# Nanobody design against a CARD domain-containing protein

The target is a CARD domain-containing protein from Siluroidei.

Target sequence: METVRKNKVFLIDTLSADASIVLQHVQNDNIITRRDYNNLNQPNHTHEQIIIKLLDNVTNKGNDACHKFLQMLEKEELQEIFPQLKELFTPDHTSAERESRPAMAQATNQGKGD

Starting nanobody, numbered sequentially along the chain: QVQLQESGGGLVQAGGSLRLSCAASGTISDILRMGWYRQAPGKEREFVATILLGGSTKYADSVKGRFTISRDNAKNTVYLQMNSLKPEDTAVYYCAVSEYIPGKPDYWGQGTQVTVSS

The two are predicted to dock like this:
Amino acid sequence: METVRKNKVFLIDTLSADASIVLQHVQNDNIITRRDYNNLNQPNHTHEQIIIKLLDNVTNKGNDACHKFLQMLEKEELQEIFPQLKELFTPDHTSAERESRPAMAQATNQGKGD
Amino acid sequence: QVQLQESGGGLVQAGGSLRLSCAASGTISDILRMGWYRQAPGKEREFVATILLGGSTKYADSVKGRFTISRDNAKNTVYLQMNSLKPEDTAVYYCAVSEYIPGKPDYWGQGTQVTVSS
């Protein structure tokens, strides 16, 4: 659950593009209950608000729910929907403090934490 | 705050096998991503393999089918089983770990030499 908390800003920024798809996947993977789904899927909430509440719900369920959530995000189909999730595997970015080439950091800036 | 201890490097004949290990220690409760990179003399450091907390893996094309990455989350340890080694696999192999999804690895090991003779 610390991993979800540490990455909350990234996850909100990435997943808010389509909260409805995210809710479908977390329900289908049994990460949240049908009651949780109904409580989160509020038409008067923004996608960002829905994702914030989802991340809080998953974190409060404990380590097993957080691991299932991270496993869900590792799926190729979600990476196609949310291209920023491809940063989970290998950086397509510059390692600026050591051997990185400054020029390669411009296109995607996936090394943005630096 | 995180220290990486690599082991298992050495000299091996072409066609042989080696198993690298890297244990992470310090004040990390979860390690999102663990991986291996390598750097041959005169070349840029290149990606070899990565494994996520949830178990998903990715490999460089040059090592697919020959190398296998695994991790023991209880020990915060990552392994690289290297089979069918070739002289072009000769490099310093670096362990790397990340706590964050975006960006470069947060911590690097000092490296372990792997030398494959013909």
């Amino acid at each position: 659950m610390e991993t979800v908390r540490k990455n909350k800003v990234f996850l909100i920024d990435t997943l808010s593009a389509d909260a409805s798809i995210v809710l479908q996947h977390v329900q289908n993977d049994n990460i949240i209950t049908r009651r949780d789904y109904n409580n989160l899927n509020q038409p008067n909430h923004t996608h960002e608000q829905i994702i914030i509440k989802l991340l809080d719900n998953v974190t409060n369920k404990g380590n097993d729910a957080c691991h299932k959530f991270l496993q869900m995000l590792e799926k190729e189909e979600l990476q196609e929907i949310f291209p920023q999730l491809k940063e989970l595997f290998t950086p397509d970015h510059t390692s600026a403090e050591r051997e990185s080439r400054p020029a390669m950091a411009q296109a995607t800036n996936q090394g943005k934490g630096d | 705050q995180v220290q990486l201890q690599e082991s298992g490097g050495g000299l091996v004949q072409a066609g042989g096998s080696l198993r690298l290990s890297c244990a992470a220690s310090g004040t990390i409760s979860d390690i999102l991503r663990m991986g291996w990179y390598r750097q041959a003399p005169g070349k840029e450091r290149e990606f070899v393999a990565t494994i996520l907390l949830g178990g998903s893996t990715k490999y460089a094309d040059s090592v697919k089918g020959r190398f296998t990455i695994s991790r023991d989350n209880a020990k915060n340890t990552v392994y690289l089983q290297m089979n069918s080694l070739k002289p072009e696999d000769t490099a310093v192999y670096y362990c790397a770990v990340s706590e964050y999804i975006p960006g470069k690895p947060d911590y690097w090991g000092q490296g372990t030499q792997v030398t494959v003779s013909s």

All structures and binding effects described here are computed predictions, not experimental measurements.

Trial 1. Changing isoleucine 101 to lysine in CDR3 makes the modelled interaction weaker, and the starting design remains the template. Ile101 packs against the target's Asn7, Phe10, Leu11, Glu87 and Leu88, and its backbone hydrogen-bonds to Asn7. Lysine holds none of these steadily, and the nanobody shifts, losing contacts from Arg33 and Leu52 to the target's Leu88. A charged tip probably suits this largely hydrophobic patch poorly.

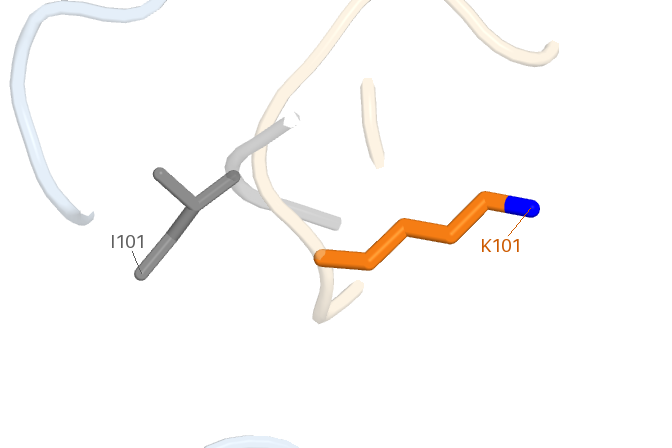
Isoleucine 101 to lysine, overlaid on the new pose, with the old side chain gray and the new one orange; target residues, blue in these close-ups, are too distant to be drawn here. Throughout, dashed lines are the polar contacts of just the one model drawn; the text counts only contacts that most of the models share.

Trial 2. Tyrosine 100 to glutamate, in CDR3, is predicted to be neutral, so the template is unchanged. The tyrosine lies against the target's Lys6, whereas glutamate only grazes the target's Asn7 and forms no salt bridge with the lysine. The ring's packing appears dispensable.

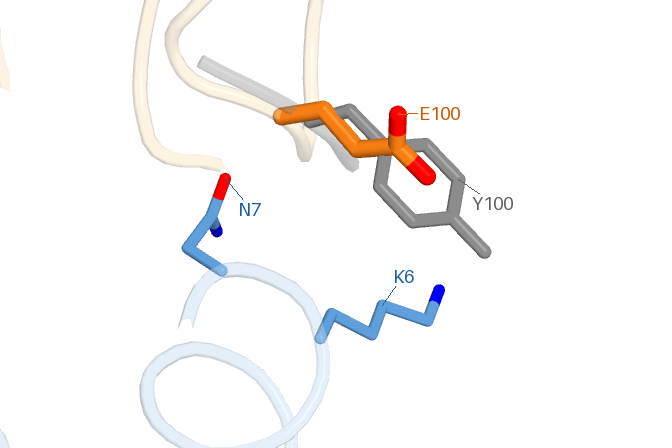
Tyrosine 100 to glutamate, with the target's Lys6 and Asn7.

Trial 3. With isoleucine 101 changed to leucine, the design ranks worse and is set aside. Leucine keeps the backbone hydrogen bond to the target's Asn7 and still packs on Asn7, Phe10 and Leu88, but no longer reaches Leu11 or Glu87. Since the two side chains are isomers, the difference probably lies in shape: isoleucine, branched at the beta carbon, fits the patch more fully.

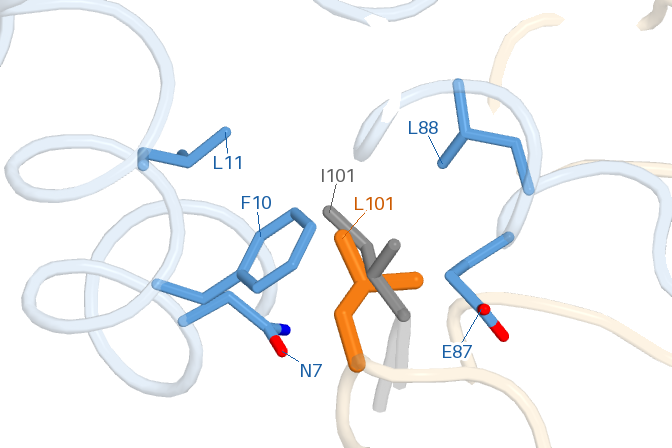
Isoleucine 101 to leucine, with the target's Asn7, Phe10, Leu11, Glu87 and Leu88.

Trial 4. Isoleucine 101 to aspartate is predicted to be severely damaging and is dropped. The complex has no reliable pose, so there are no new contacts to interpret. Plausibly, a carboxylate is costly to bury against the target's Phe10, Leu11 and Leu88, especially with Glu87 nearby.

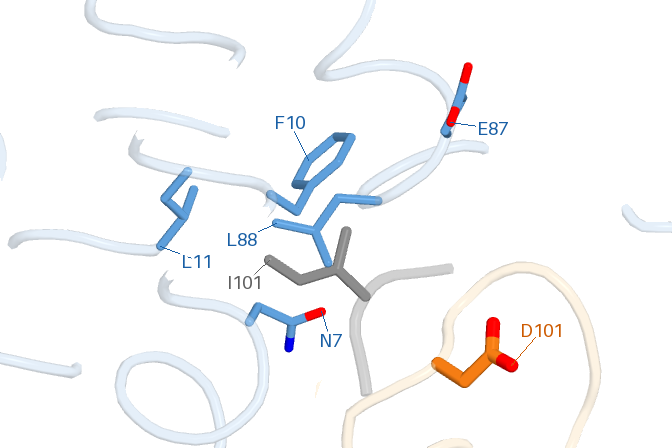
Isoleucine 101 to aspartate, with the target's Asn7, Phe10, Leu11, Glu87 and Leu88.

Trial 5. For isoleucine 101 to threonine, the predicted effect is strongly negative, and the template stands. Again the nanobody cannot be placed with confidence. Threonine keeps the beta branch but is shorter and carries a hydroxyl, which suggests that branching is not enough without isoleucine's nonpolar bulk.

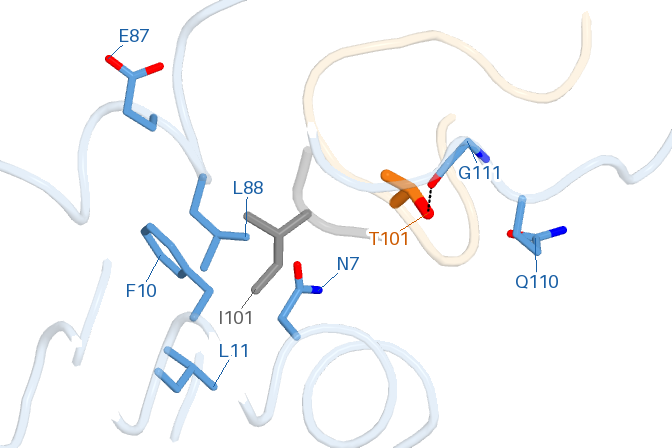
Isoleucine 101 to threonine, with target residues including Asn7, Phe10, Leu11 and Leu88.

Trial 6. The design with isoleucine 101 changed to asparagine ranks far worse and is discarded. Isoleucine's packing gives way to an uncertain pose. Asparagine is uncharged, so charge alone cannot explain the losses here. The position seems to need both hydrophobicity and the right shape, although the contacts do not explain why lysine costs less than the short polar residues.

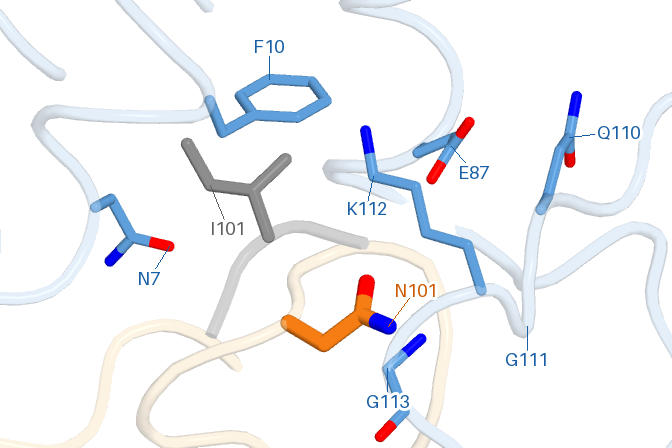
Isoleucine 101 to asparagine, laid onto the template's pose, with target residues including Asn7, Phe10 and Glu87.

Trial 7. Glycine 103 to leucine, in CDR3, is predicted to be deleterious and is not kept. Glycine brushes the target's Glu87, and leucine makes similarly marginal contact with Asp92. Framework Phe47 gains packing on the target's Pro91, but the binder's Ile101 loses Leu11 and Glu87. The added bulk, or the loss of glycine's flexibility, may unseat that residue.

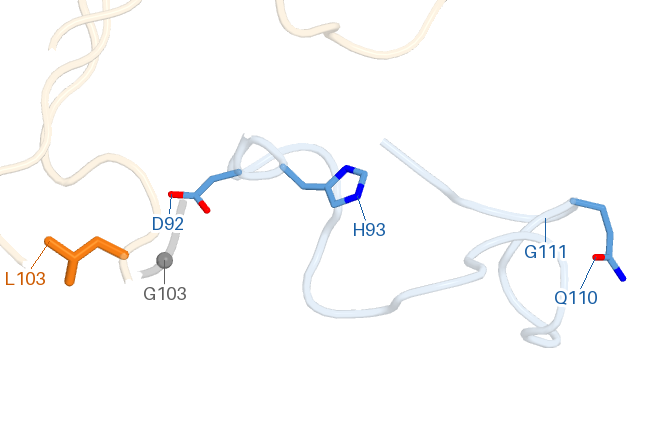
Glycine 103 to leucine, with target residues including Asp92 and His93.

Trial 8. When proline 102 is changed to alanine in CDR3, the modelled interaction gets stronger, and this design becomes the template. Both side chains pack on the target's Phe10, so the gain is not obviously local. As the pose shifts, the binder's Asp30 picks up packing on the target's His67 and Leu53 reaches Leu70, while Gly54 loses its backbone hydrogen bond to Gln71. Removing the proline's constraint may let CDR3 relax and the other loops settle closer.

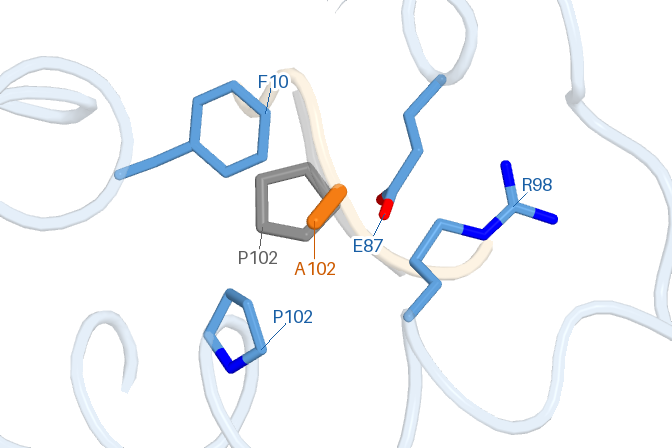
Proline 102 to alanine, overlaid on the new pose, with target residues including Phe10 and Glu87.

Trial 9. Leucine 32 to isoleucine, in CDR1, is predicted to be tolerated but brings no gain, so the template keeps leucine. Leu32 packs on the target's Thr3 and Leu88, and isoleucine retains only Thr3. This position seems less particular about branching than position 101.

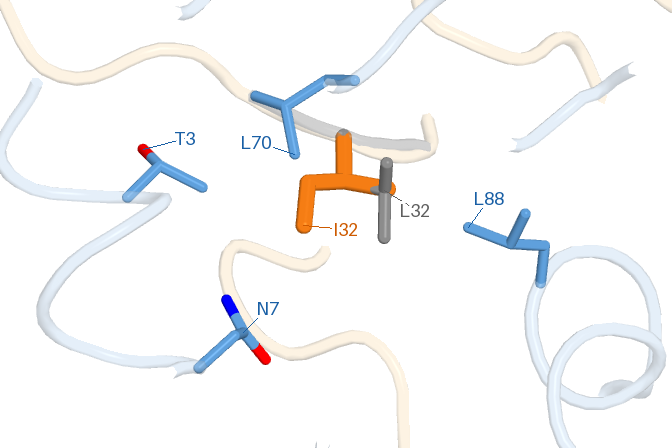
Leucine 32 to isoleucine, overlaid on the new pose, with the target's Thr3, Asn7, Leu70 and Leu88.

Trial 10. Changing leucine 32 to tyrosine makes the modelled interaction much weaker, and the edit is dropped. Tyrosine keeps the packing on the target's Thr3 and Leu88, adds Leu70 and hydrogen-bonds to Glu74. However, the binder's Asp30 loses its hold on the target's His67 and trades its backbone hydrogen bond to Thr3 for a side-chain one. The ring may be too large, making its own contacts at the expense of the loop's fit.

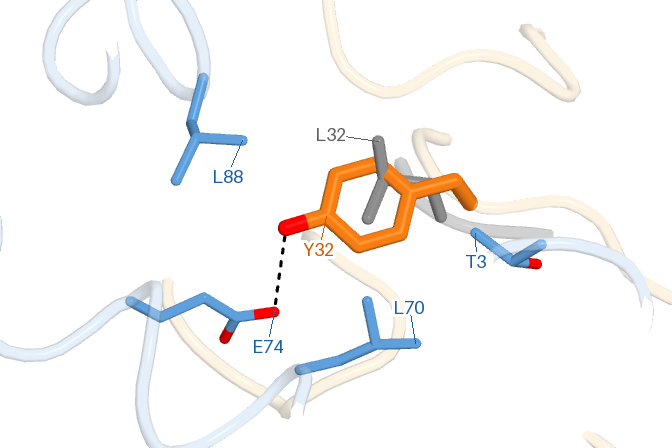
Leucine 32 to tyrosine, with the target's Thr3, Leu70, Glu74 and Leu88.

Trial 11. Aspartate 30 to tyrosine, in CDR1, ranks about the same, leaving the template as it is. Aspartate hydrogen-bonds to the target's His67 and the backbone of Met1. Tyrosine replaces those bonds with packing on Met1, Asn63 and His67, and preserves the backbone hydrogen bond to Thr3. The exchange looks even, so the negative charge is apparently not required.

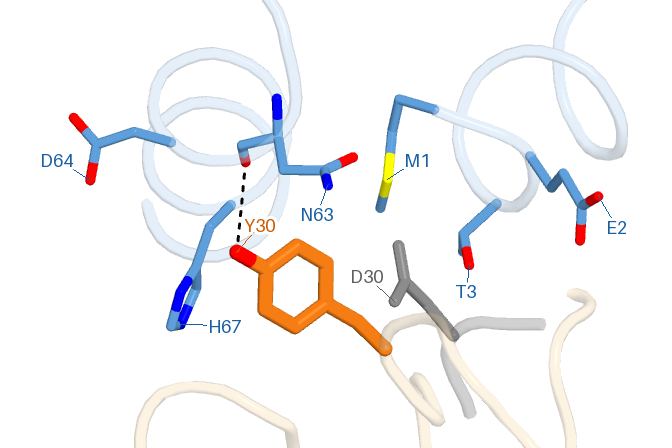
Aspartate 30 to tyrosine, with target residues including Met1, Thr3, Asn63 and His67.

Trial 12. Glycine 54 to leucine, in CDR2, is predicted to be neutral and is not carried forward. The glycine's backbone hydrogen bond to the target's Glu74 gives way to leucine packing on His67 and Gln71. The binder's Arg33, Phe47 and Thr50 gain contacts around the target's Phe89 and Thr90, while Asp30 lets go of Thr3 and His67. Gains and losses appear to cancel.

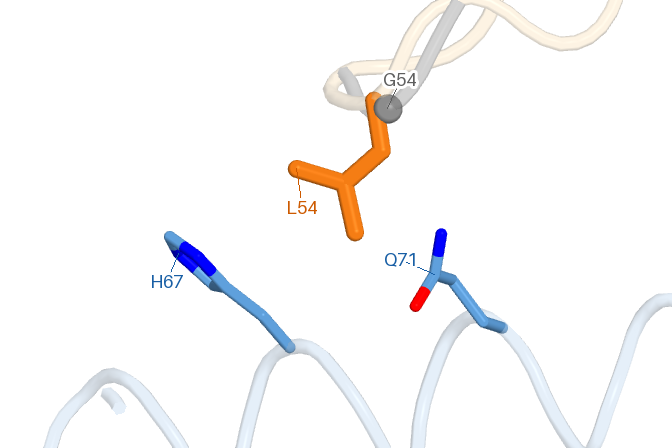
Glycine 54 to leucine, overlaid on the new pose, with the target's His67 and Gln71.

Trial 13. Glutamate 99 to phenylalanine, in CDR3, is predicted to be beneficial, and the edit joins Ala102 in the template. Glutamate forms a salt bridge with the target's Lys6. Phenylalanine packs against that lysine instead, and the backbone hydrogen bond to Asn7 survives. Exposed salt bridges often contribute little because water competes for both charges, so a ring covering the lysine's aliphatic stem may be worth more.

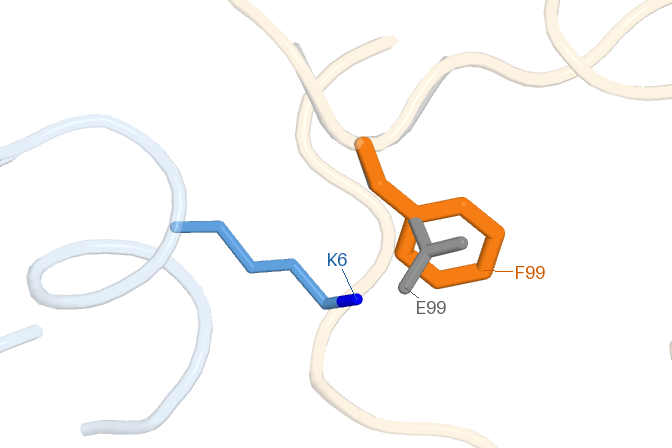
Glutamate 99 to phenylalanine, overlaid on the new pose, with the target's Lys6.

Trial 14. With leucine 32 changed to valine, the modelled interaction is essentially unchanged, and the template stays. Leucine's packing on the target's Thr3 and Leu88 dwindles to glancing contact with these residues and Asn7. The binder's Pro105 gains the target's Asp92, while Ile101 loses Glu87. Taken with isoleucine and tyrosine, this suggests that position 32 accepts less bulk more readily than more.

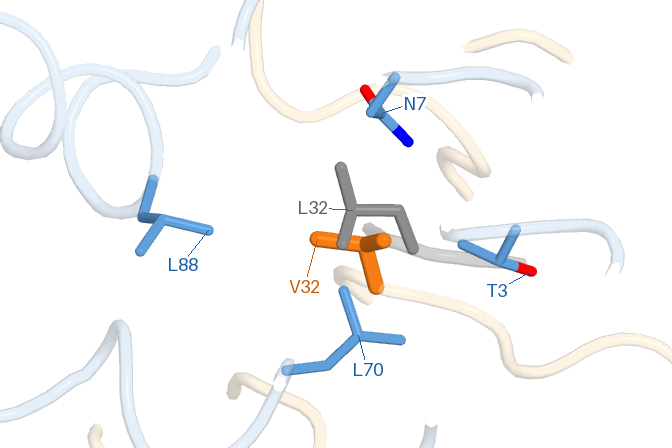
Leucine 32 to valine, with the target's Thr3, Asn7, Leu70 and Leu88.

Trial 15. Leucine 53 to valine, in CDR2, has no clear predicted effect and is not adopted. The shorter side chain keeps the target's Leu70 but gives up His67. Elsewhere, the binder's Gly54 regains its backbone hydrogen bond to Gln71, and Phe99 comes off Lys6. That recovered bond may offset the lost packing.

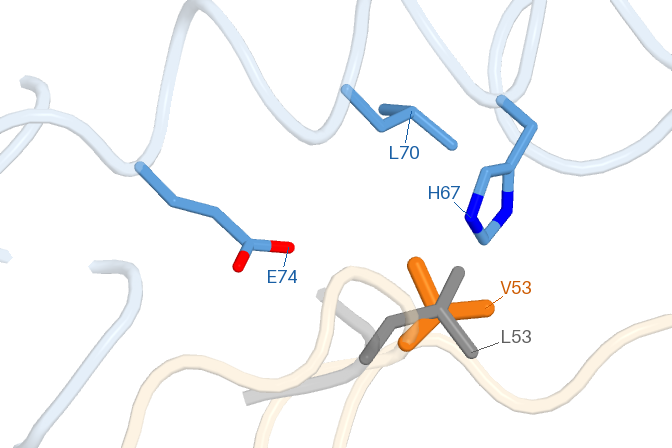
Leucine 53 to valine, with the target's His67, Leu70 and Glu74.

Trial 16. For tyrosine 100 to glycine, the predicted effect is strongly negative, so the template keeps tyrosine. Packing on the target's Lys6 disappears, and glycine only skims Asn7 and Leu88. Glutamate lost the same packing without penalty, albeit in an earlier template, so that contact is an unlikely full explanation. Glycine may instead loosen the backbone right beside the binder's Ile101.

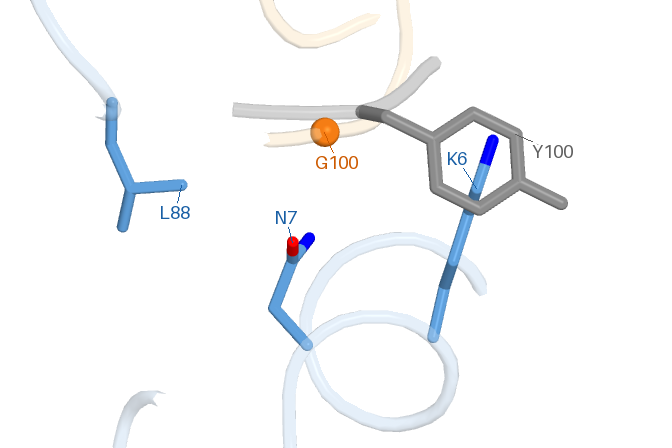
Tyrosine 100 to glycine, with the target's Lys6, Asn7 and Leu88.

Trial 17. The design with aspartate 30 changed to isoleucine ranks better and becomes the template. The hydrogen bond to the target's His67 goes, but the backbone bond to Thr3 stays, and isoleucine packs on Cys66 and Leu70 as well as His67. Nearby, the binder's Leu32 gains Leu70, and Leu53 gains Gln71 and a backbone hydrogen bond to Glu74, though Ser56 stops packing on Glu74. A compact aliphatic side chain seems to reach a hydrophobic spot that both aspartate and tyrosine miss.

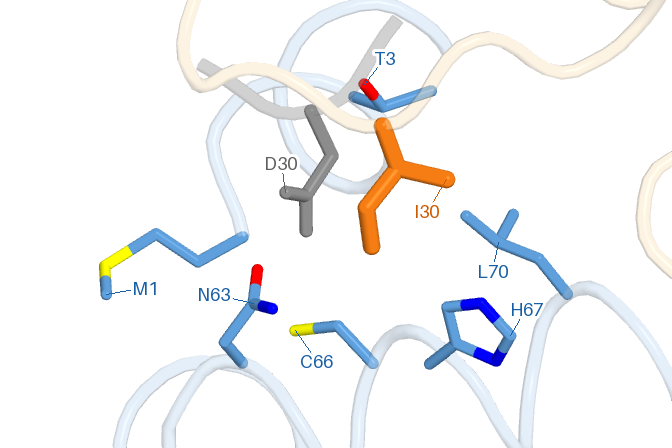
Aspartate 30 to isoleucine, with target residues including Thr3, Cys66, His67 and Leu70.

Trial 18. Lysine 104 to glutamate, in CDR3, is predicted to be neutral, and the template retains lysine. The hydrogen bond to the target's Ser100 is lost, and glutamate sits near the similarly charged Asp92. Both target residues lie in a loop region, whose likely mobility and exposure could explain why the charge reversal matters so little.

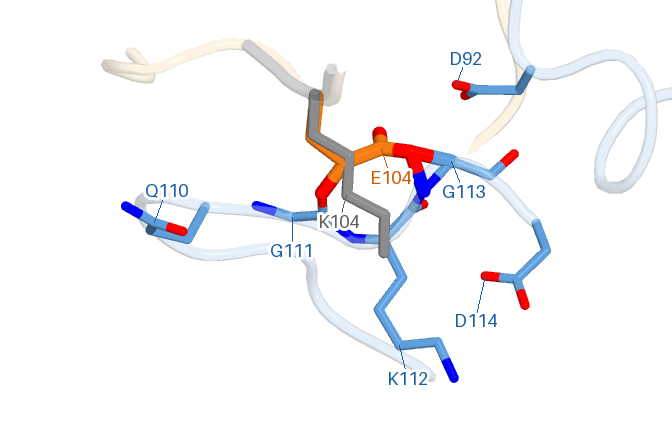
Lysine 104 to glutamate, overlaid on the new pose, with target residues including Asp92.

The best design overall comes from trial 17 and combines proline 102 to alanine, glutamate 99 to phenylalanine and aspartate 30 to isoleucine. It ranks far better than the start, and its interface is predicted with confidence.

Final sequence: QVQLQESGGGLVQAGGSLRLSCAASGTISIILRMGWYRQAPGKEREFVATILLGGSTKYADSVKGRFTISRDNAKNTVYLQMNSLKPEDTAVYYCAVSFYIAGKPDYWGQGTQVTVSS

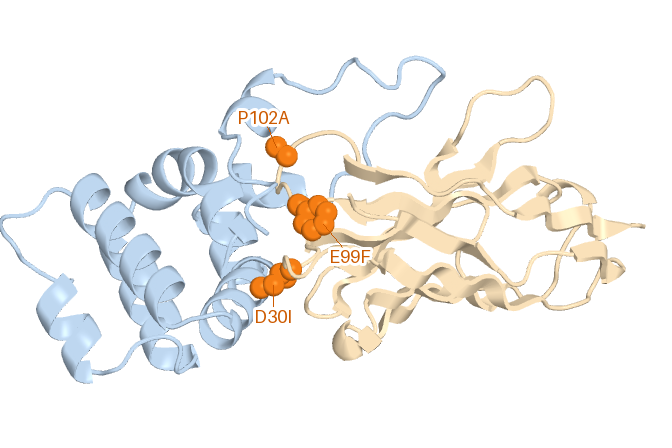
The whole final complex, with the target pale blue, the nanobody pale orange and the side chains that differ from the start as orange spheres.

Against this target, the predictions favor well-fitted nonpolar side chains, supported by backbone hydrogen bonds. The binder's Ile101 appears to be the anchor, sitting on the target's Asn7, Phe10, Leu11, Glu87 and Leu88. Around it, they favor phenylalanine at binder position 99, against the target's Lys6, and alanine over proline at 102, against Phe10. On the target helix bearing Cys66, His67 and Leu70, they favor isoleucine at binder position 30, with modest aliphatic residues at 32 and 53.

The final model also uses the binder's Leu53, Gly54 and Ser56 to hydrogen-bond to the target's Glu74, while Leu52 covers Leu88 and Phe89 and Arg33 bonds to the backbone of Leu88. Positions 33, 52 and 56 are never edited, so their preferences remain unknown. Charge at binder position 104 seems to matter little.

The predictions argue against replacing the binder's Ile101, even with leucine and above all with a short polar or acidic residue. They also disfavor tyrosine at 32, glycine at 100 and leucine at 103, each of which may disturb how its loop sits on the target.